Student: The target is a periplasmic protein from Enterobacterales: MKFPTIVLGLSSFIFSGMTLAAETTMQPEAITSALNLNKEQKSELIKLHASAEQCMNNIDAGKYQPKLFLEMIKKGQVDDAVFTQQITIQNELHTQAAHCRITYYTSISNMLTKAQKQKLLEMYQKGQ

The starting antibody Fv is: VH: QITLKESGPTLVKPTQTLTLTCTVSGFKVAFWAMHWIRQPPGKALEWLGVILEFGQTAYNAAFMSRLTITKDNSKNQVVLTMNNMDPVDTATYYCARAAFGSKLIANWGQGTLVTVSS VL: DIQMTQSPSSLSASVGDRVTITCKASQDISNSLAWYQQKPGKAPKLLIYDAKILRTGVPDRFSGSGYGTDFTFTISSLQPEDIATYFCQQYYSLPFTFGQGTKLEIK

This is the structural model for those sequences.
């Protein structure tokens, strides 16, 4: 898995109070500072970040109902059809969210100099 | 525009269960880490817990035995349930959203005061 | 748990003054420190993260510095609208913990 900010990495951050490196590489202010972006690049980055948030907000999660897993536990019985449906929905949502994230980083890369791209790649690798 | 609003009872008797609902607009809770934080009168803010994008939770150990955080994606809500309330649990309760792809807490609700007394 | 010790607990200053608030962590938190402003009756607002990075839309009279255990928040020229409580928060490890807050008043 090559996406530093995907669900798996975030879960590792929170698990059992373990300390993980702070991950702020997706924030536009941090990127602007780290890459010494010019005014035009900063303006474009703000637009790309807003597009990334909208990308996430356009994902329709209404069919995902994790309470149905709790109902199975309460009854002591797995409903295989409901389980498969809900896991399939969850996996599709994960894929869409990951696509939003990688689109953000690739769009940023397209506006950068060679030196800035190298620094962005280093920031991305550290966030893993 | 992102908004978060806490709602629920403002008065709870000792031993009762508190249920607070965070209703949001401008984003969908399904893909955002959502936090609950409280502030007792005259004291520092206390982090209660978080529910992540796919429903995983982490709780402050001091509250973990009494605390449940859940999401209802279809209603765009996050719910805090806290059992066995005591007068020391009197506080203003906040829900908050993390920043995109980060553990940084960025957007807070206005908070709701919950008083626990007989 | 990482204890955050904030000082002073309250501060009175005149418009135009330089204001400094400090926050000490009980252990090394690297730069994983945020500063919030909370005006009376309002939601907390994130001003600064990673100790020194100013959030978009926050006036540049606000600044932060520090690394490890000692952190400083500064308002370079106090404005009337800056009346608020200011508090720090560490996000280095769970549970997240907060300073007690500094209530800032105008003389």

Tutor: All the structures and binding effects we discuss are computed predictions, not measurements.

Student: Numbering each chain sequentially, the first step makes L52T in the heavy chain (HC), with S32A and R55E in the light chain (LC). What do the old residues touch, and what happens?

Tutor: HC Leu52 grazes target Ser11 and Ile14, LC Ser32 has no stable partner, and LC Arg55 hydrogen-bonds to target Gln27 and pairs with Glu29. Computed binding goes down sharply, so the start remains the parent. No reliable pose emerges, though a glutamate facing target Glu29 could be repelled.

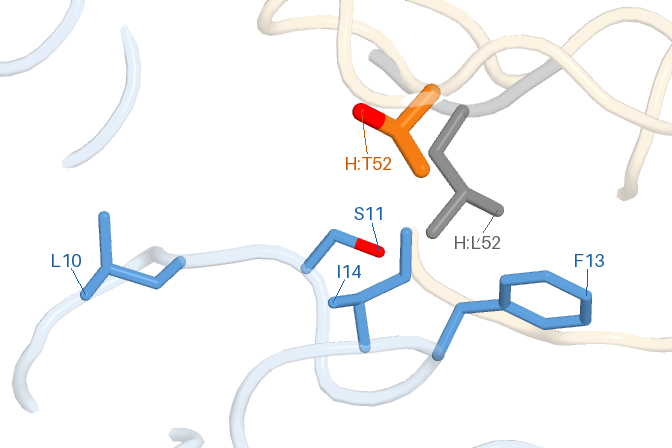
HC L52T, with the old side chain gray, the new one orange, and target Leu10, Ser11, Phe13 and Ile14 blue. Only one of the repeated predictions is pictured each time, with dashes for its possible hydrogen bonds; the text follows the consensus of the predictions, so the two can differ.

Student: What about HC K28R and V50Q with LC Y49R?

Tutor: The HC Lys28 backbone bonds to target Asn57, while HC Val50 makes no lasting contact. LC Tyr49, a framework residue, lies against target Thr24, Gln27, Glu29 and Ala30, hydrogen-bonding to the last two. Computed binding again goes far down. The pose is uncertain, but losing that broad aromatic surface may contribute.

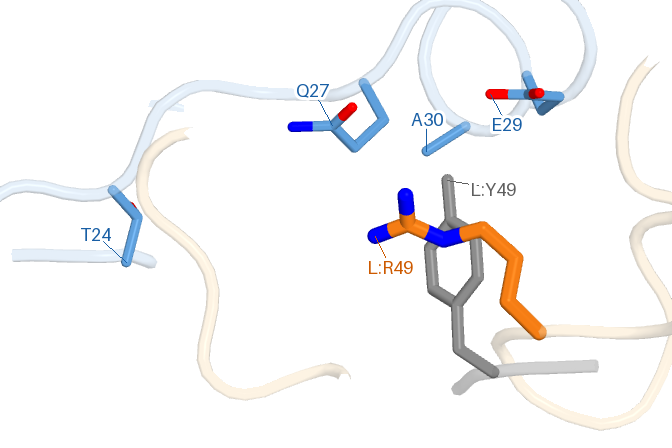
LC Y49R beside target Thr24, Gln27, Glu29 and Ala30.

Student: And HC K28T with F31M, both in CDR-H1?

Tutor: HC Lys28 has that backbone bond, and HC Phe31 rests on target Met56, Ile59, Ala61, Leu93 and Ala97. Computed binding goes up greatly, making this the parent. HC Thr28 keeps the bond and adds one to the target Asn57 backbone, while HC Met31 contacts target Met56 and Ile59. A flexible side chain may fit this hydrophobic patch more easily than a ring, though neither change is tested alone.

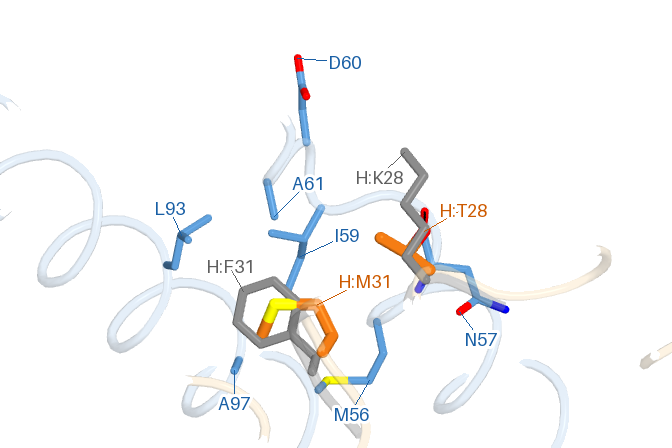
HC F31M and K28T near target Met56, Asn57, Ile59 and Leu93.

Student: What follows from HC F54K and R97H?

Tutor: HC Phe54, in CDR-H2, covers Gln90, Leu93 and His94 on a target helix, and HC Arg97, in CDR-H3, forms a salt bridge with target Glu53. Computed binding goes down steeply, with no trustworthy pose. Lysine probably replaces the ring poorly, and a shorter, mostly neutral histidine would struggle to keep the bridge.

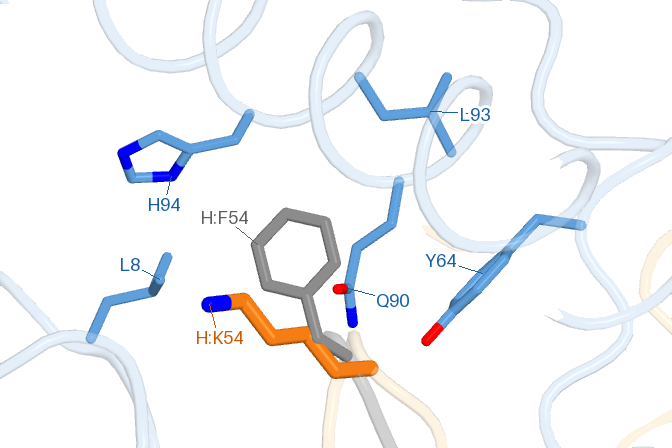
HC F54K with target Tyr64, Gln90, Leu93 and His94.

Student: Suppose HC T28K comes with LC S32G.

Tutor: HC Thr28 bonds to target Asn57, and LC Ser32 brushes target Ala21. Computed binding is about level, and the parent stays. HC Lys28 retains the bond from its own backbone, and LC Gly32 skims target Leu20. Threonine seems dispensable, which hints that HC Met31 supplies most of the earlier gain.

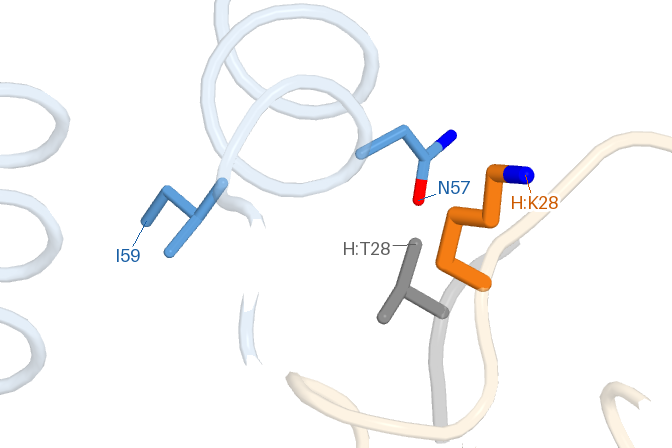
HC T28K next to target Asn57 and Ile59.

Student: How do LC S32K and Y91M fare?

Tutor: Both old residues make only glancing contact, Ser32 in CDR-L1 with target Ala21, and Tyr91 in CDR-L3 with target Leu20 and Thr24. Computed binding goes up, and both changes carry forward. In a shifted pose, LC Lys32 forms a salt bridge with target Glu23 and bonds to the Ala22 backbone. LC Met91 sits against target Ala22, their backbones hydrogen-bonded. Together they appear to secure a loosely held target loop.

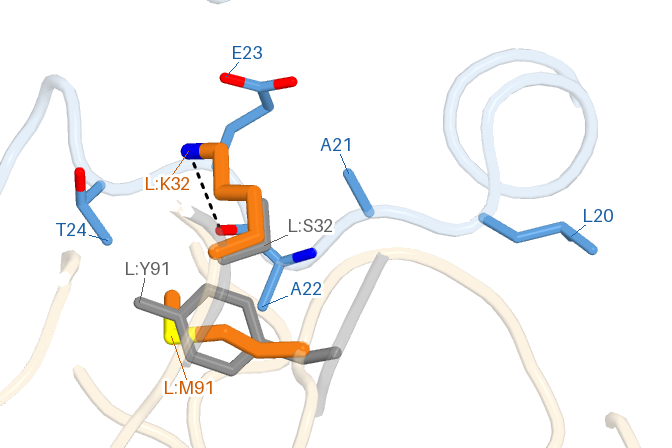
LC Y91M and S32K along target Leu20 to Thr24.

Student: Next are LC Y49F, R55L and L94M.

Tutor: LC Tyr49 bonds to target Glu29 and Ala30, LC Arg55 now only grazes Glu29, and LC Leu94 leans on target Leu20. Here computed binding goes down. LC Phe49 keeps the packing without the hydrogen bonds, LC Leu55 stays marginal, and LC Met94 loses contact. The pose also moves, breaking the light chain's bonds to target Ala22. The missing hydroxyl is one plausible cause.

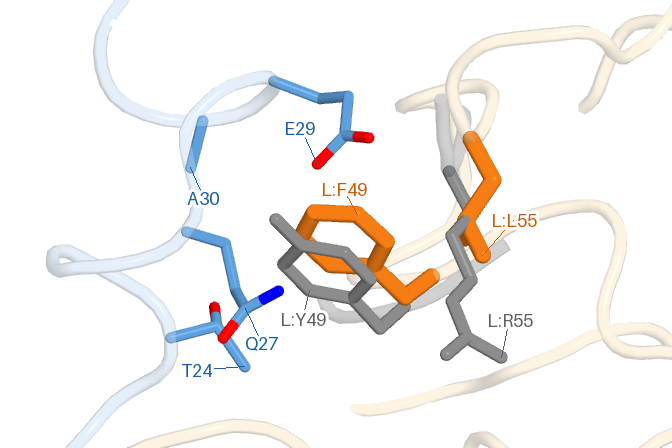
LC Y49F and R55L facing target Thr24, Gln27, Glu29 and Ala30.

Student: What of HC G55D and K103L with LC M91D?

Tutor: HC Gly55 has no regular partner. HC Lys103, in CDR-H3, bonds to the target Ala21 backbone and touches Ala22, which LC Met91 also holds. Computed binding hardly moves, so the parent is kept. HC Leu103 nestles among target Leu10, Leu20 and Ala22, HC Asp55 brushes target Pro66, and LC Asp91 preserves methionine's contacts. CDR-H1 loses some hold on target Met56 and Asn57, so gains and losses may cancel.

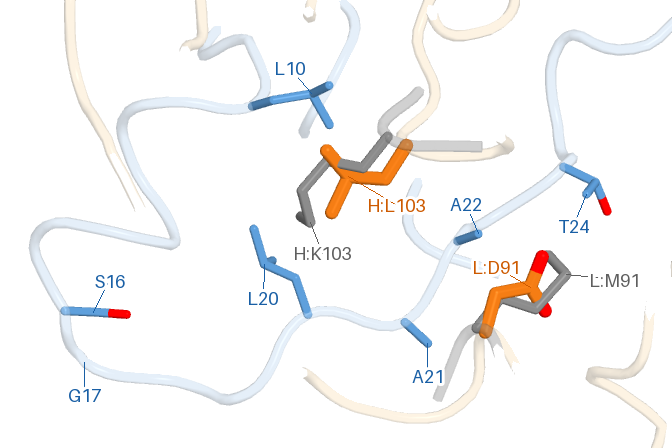
HC K103L and LC M91D around target Leu10, Leu20 and Ala22.

Student: And HC T28K paired with N107Y?

Tutor: HC Thr28 bonds to target Asn57, whereas HC Asn107 has no persistent contact. Computed binding goes down. HC Lys28 scarcely reaches Asn57, HC Tyr107 finds no partner, and a shift in pose breaks the light chain's bonds to target Ala22. Since lysine is tolerated in an earlier step, the tyrosine may act indirectly, but the contacts leave that open.

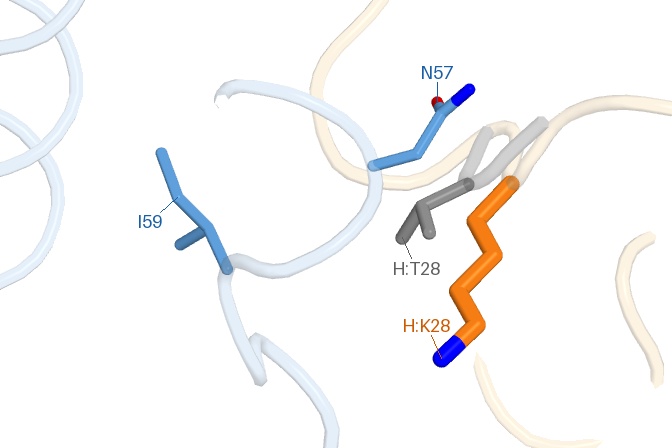
HC T28K with target Asn57 and Ile59.

Student: What happens with HC T28N and F54P?

Tutor: HC Thr28 holds target Asn57. HC Phe54 covers target Gln90, Leu93 and His94, and its backbone bonds to target Tyr64. This pair sends computed binding down. The pose shifts, and although HC Asn28 adds a bond to the target Ile59 backbone, HC Pro54 touches only Tyr64. Proline has neither an aromatic ring nor a backbone NH, which may outweigh the added bond.

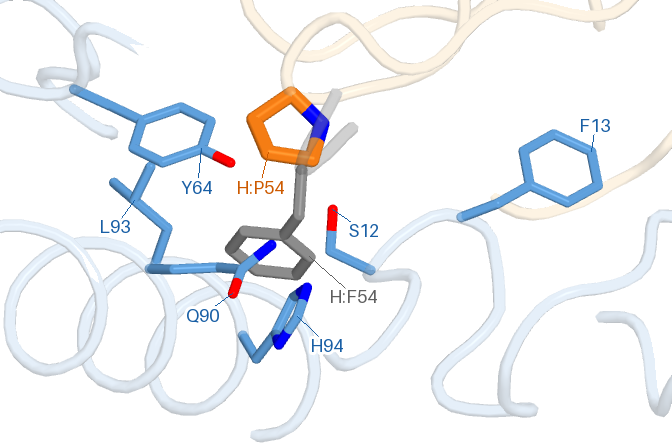
HC F54P near target Tyr64, Gln90, Leu93 and His94.

Student: How about LC M91Y and S93L, in CDR-L3?

Tutor: LC Met91 lies backbone to backbone with target Ala22, and LC Ser93 skims target Thr19 and Leu20. Computed binding goes down from the parent's. Neither new residue keeps a stable contact, and in the altered pose LC Lys32 also loses its bond to Ala22. Tyrosine may be too bulky to let the backbones meet.

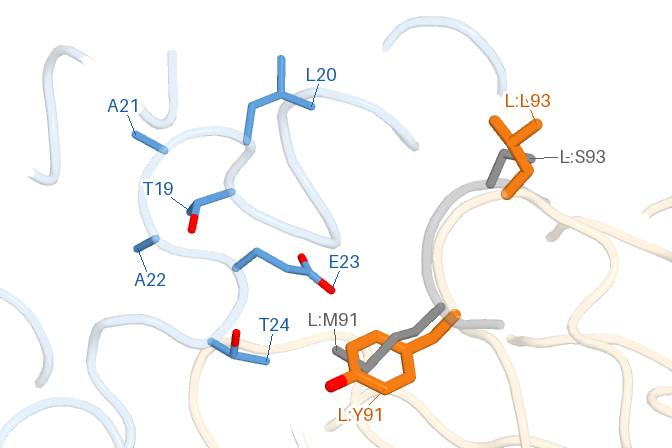
LC M91Y and S93L along target Thr19 to Thr24.

Student: Then HC F54L with LC K32S and M91D?

Tutor: HC Phe54 covers the target helix around Leu93, while LC Lys32 and Met91 hold target Ala22, the lysine also pairing with Glu23. Down goes computed binding. The pose shifts, HC Leu54 meets target Tyr64, Gln90 and Leu93 but misses His94, and both light-chain positions disengage. LC Asp91 keeps its contacts in the earlier step where Lys32 is present, so the lysine may help position the target loop.

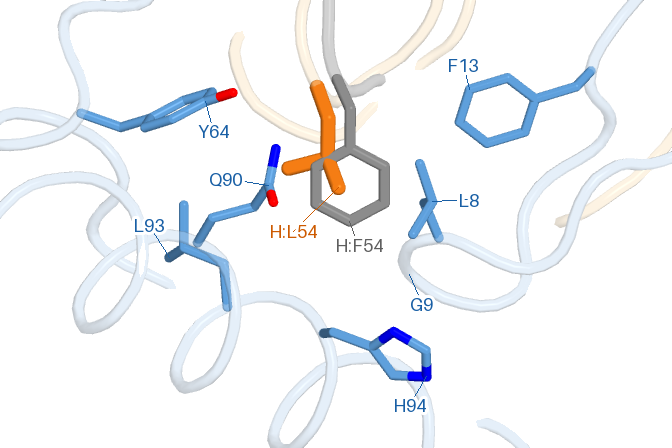
HC F54L among target Tyr64, Gln90, Leu93 and His94.

Student: What do HC T28K, G55D and K103L do together?

Tutor: In the parent, HC Thr28 bonds to target Asn57, HC Gly55 is unengaged, and HC Lys103 meets target Ala21 and Ala22. Computed binding goes up, and this becomes the parent. HC Leu103 contacts target Leu10, Leu20 and Ala22, and HC Leu52 settles onto target Leu10, Ser11 and Ile14. HC Lys28 only brushes target Asn57 and Ile59, as HC Asp55 does Tyr64 and Pro66. A larger hydrophobic cluster is a likely benefit. The level result earlier with HC Asp55 and Leu103 might then reflect a cost of LC Asp91.

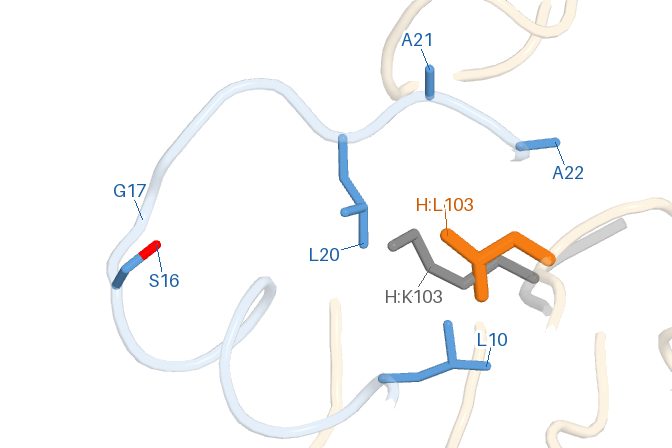
HC K103L beside target Leu10, Leu20, Ala21 and Ala22.

Student: Consider HC R97N and S102V with LC M91I.

Tutor: HC Arg97 pairs with target Glu53, HC Ser102 bonds to the target Glu23 backbone, and LC Met91 holds target Ala22. Computed binding goes down a long way. HC Asn97 loses the salt bridge, HC Val102 touches target Glu23 and Gln27 without bonding, and LC Ile91 hardly reaches the loop. Nonpolar contact apparently cannot replace these polar links, though their separate shares are unknown.

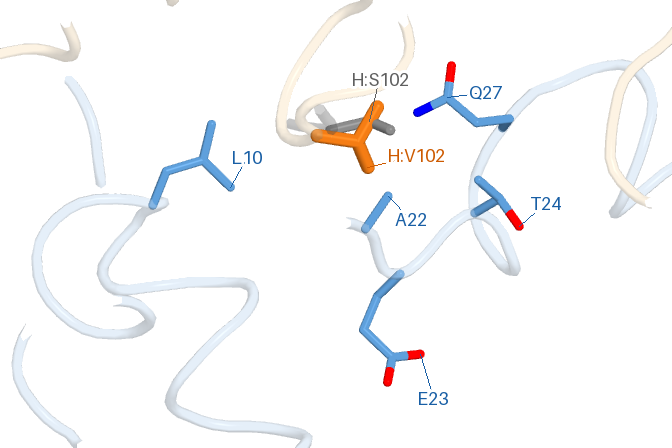
HC S102V near target Ala22, Glu23 and Gln27.

Student: Where do HC A30T and F54H lead?

Tutor: HC Ala30 grazes target Ala61, and HC Phe54 lies against target Tyr64, Gln90, Leu93 and His94. With these changes computed binding goes down. HC Thr30 gains firmer contact with Ala61, but HC His54 only skims its patch, and the shifted pose lifts HC Leu52 off the target. A smaller, more polar ring probably suits this surface less well.

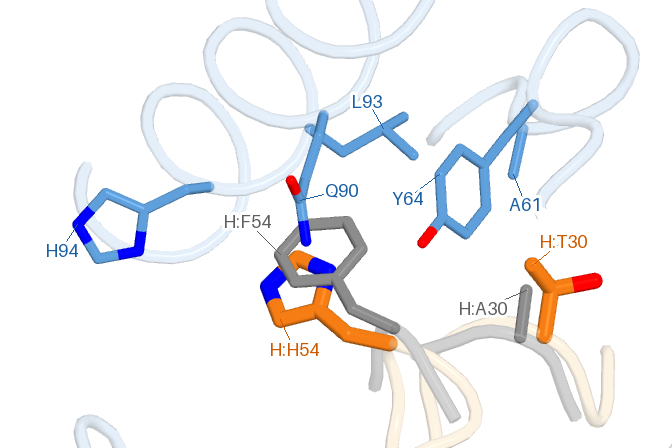
HC F54H and A30T with target Ala61, Tyr64, Gln90 and His94.

Student: What about HC D55G with LC K32S?

Tutor: HC Asp55 lightly touches target Tyr64 and Pro66, and LC Lys32 engages target Ala22 and Glu23. Computed binding goes down heavily. Neither replacement holds the target, and HC Phe54 loses target Tyr64. The lysine's lost salt bridge and hydrogen bond offer the clearest explanation, although the aspartate may matter too.

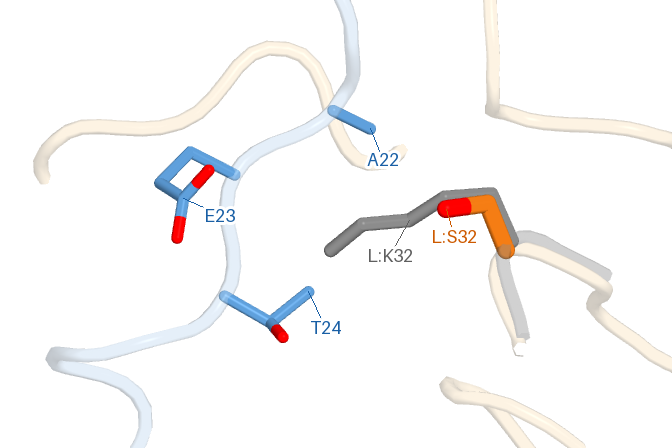
LC K32S opposite target Ala22, Glu23 and Thr24.

Student: And HC G26T and E53Y with LC Y92L?

Tutor: The HC Gly26 backbone bonds to target Asn57, HC Glu53 bonds to target Ser11, and LC Tyr92 brushes target Thr19 to Ala21. Computed binding is essentially unchanged, and the parent stands. Both bonds disappear, but HC Tyr53 reaches target Leu8 and HC Met31 regains target Met56, while LC Leu92 stays peripheral. The new packing may offset the losses.

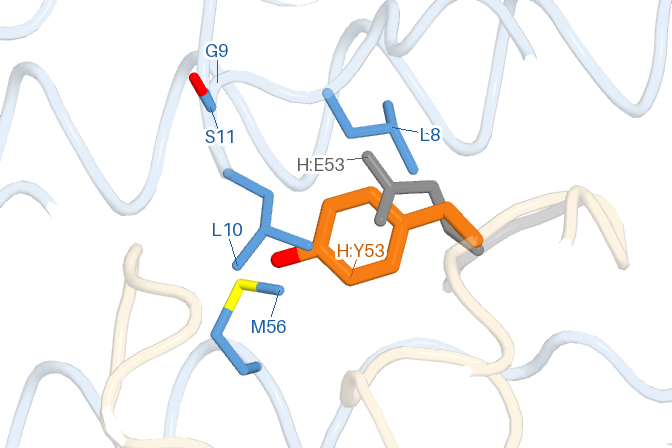
HC E53Y near target Leu8, Leu10 and Ser11.

Student: Which design comes out best overall?

Tutor: The current parent, whose computed binding is far above the start's. It carries HC F31M, G55D and K103L with LC S32K and Y91M, and HC position 28 is lysine again: VH: QITLKESGPTLVKPTQTLTLTCTVSGFKVAMWAMHWIRQPPGKALEWLGVILEFDQTAYNAAFMSRLTITKDNSKNQVVLTMNNMDPVDTATYYCARAAFGSLLIANWGQGTLVTVSS VL: DIQMTQSPSSLSASVGDRVTITCKASQDISNKLAWYQQKPGKAPKLLIYDAKILRTGVPDRFSGSGYGTDFTFTISSLQPEDIATYFCQQMYSLPFTFGQGTKLEIK

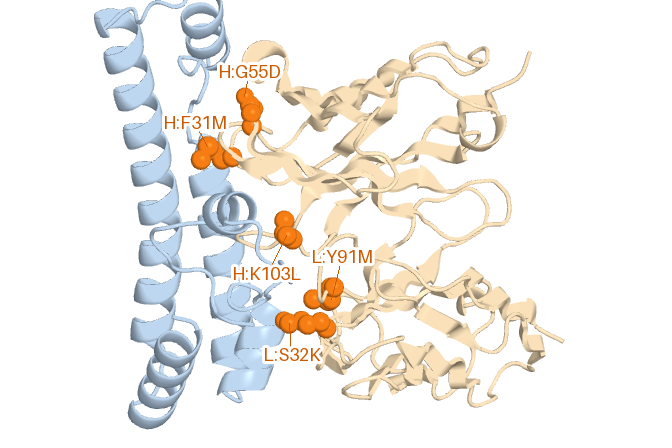
The whole final complex, with the target pale blue, the binder pale orange and side chains that differ from the start as orange spheres.

Student: So what does this target want from a binder?

Tutor: The predictions favor hydrophobic side chains on the heavy chain: methionine at HC 31 against target Ile59 and Leu93, phenylalanine at HC 54 over target Gln90, Leu93 and His94, and leucines at HC 52 and 103 around target Leu10. HC Trp32 and Phe100 also pack around target Met56, though no step tests them.

Among polar contacts, they favor positive charges at HC 97 and LC 32, facing target Glu53 and Glu23 respectively, and hydroxyls at LC Tyr49 and HC Ser102, by target Glu29 and the Glu23 backbone. Methionine at LC 91 appears to leave room for backbone pairing with target Ala22.

They disfavor combinations that remove those charges or hydroxyls, replace HC Phe54, put tyrosine or isoleucine at LC 91, or set an acid opposite target Glu29, while HC 26, 28 and 53 and LC 92 look more tolerant. Because the changes come in groups, each preference remains an inference.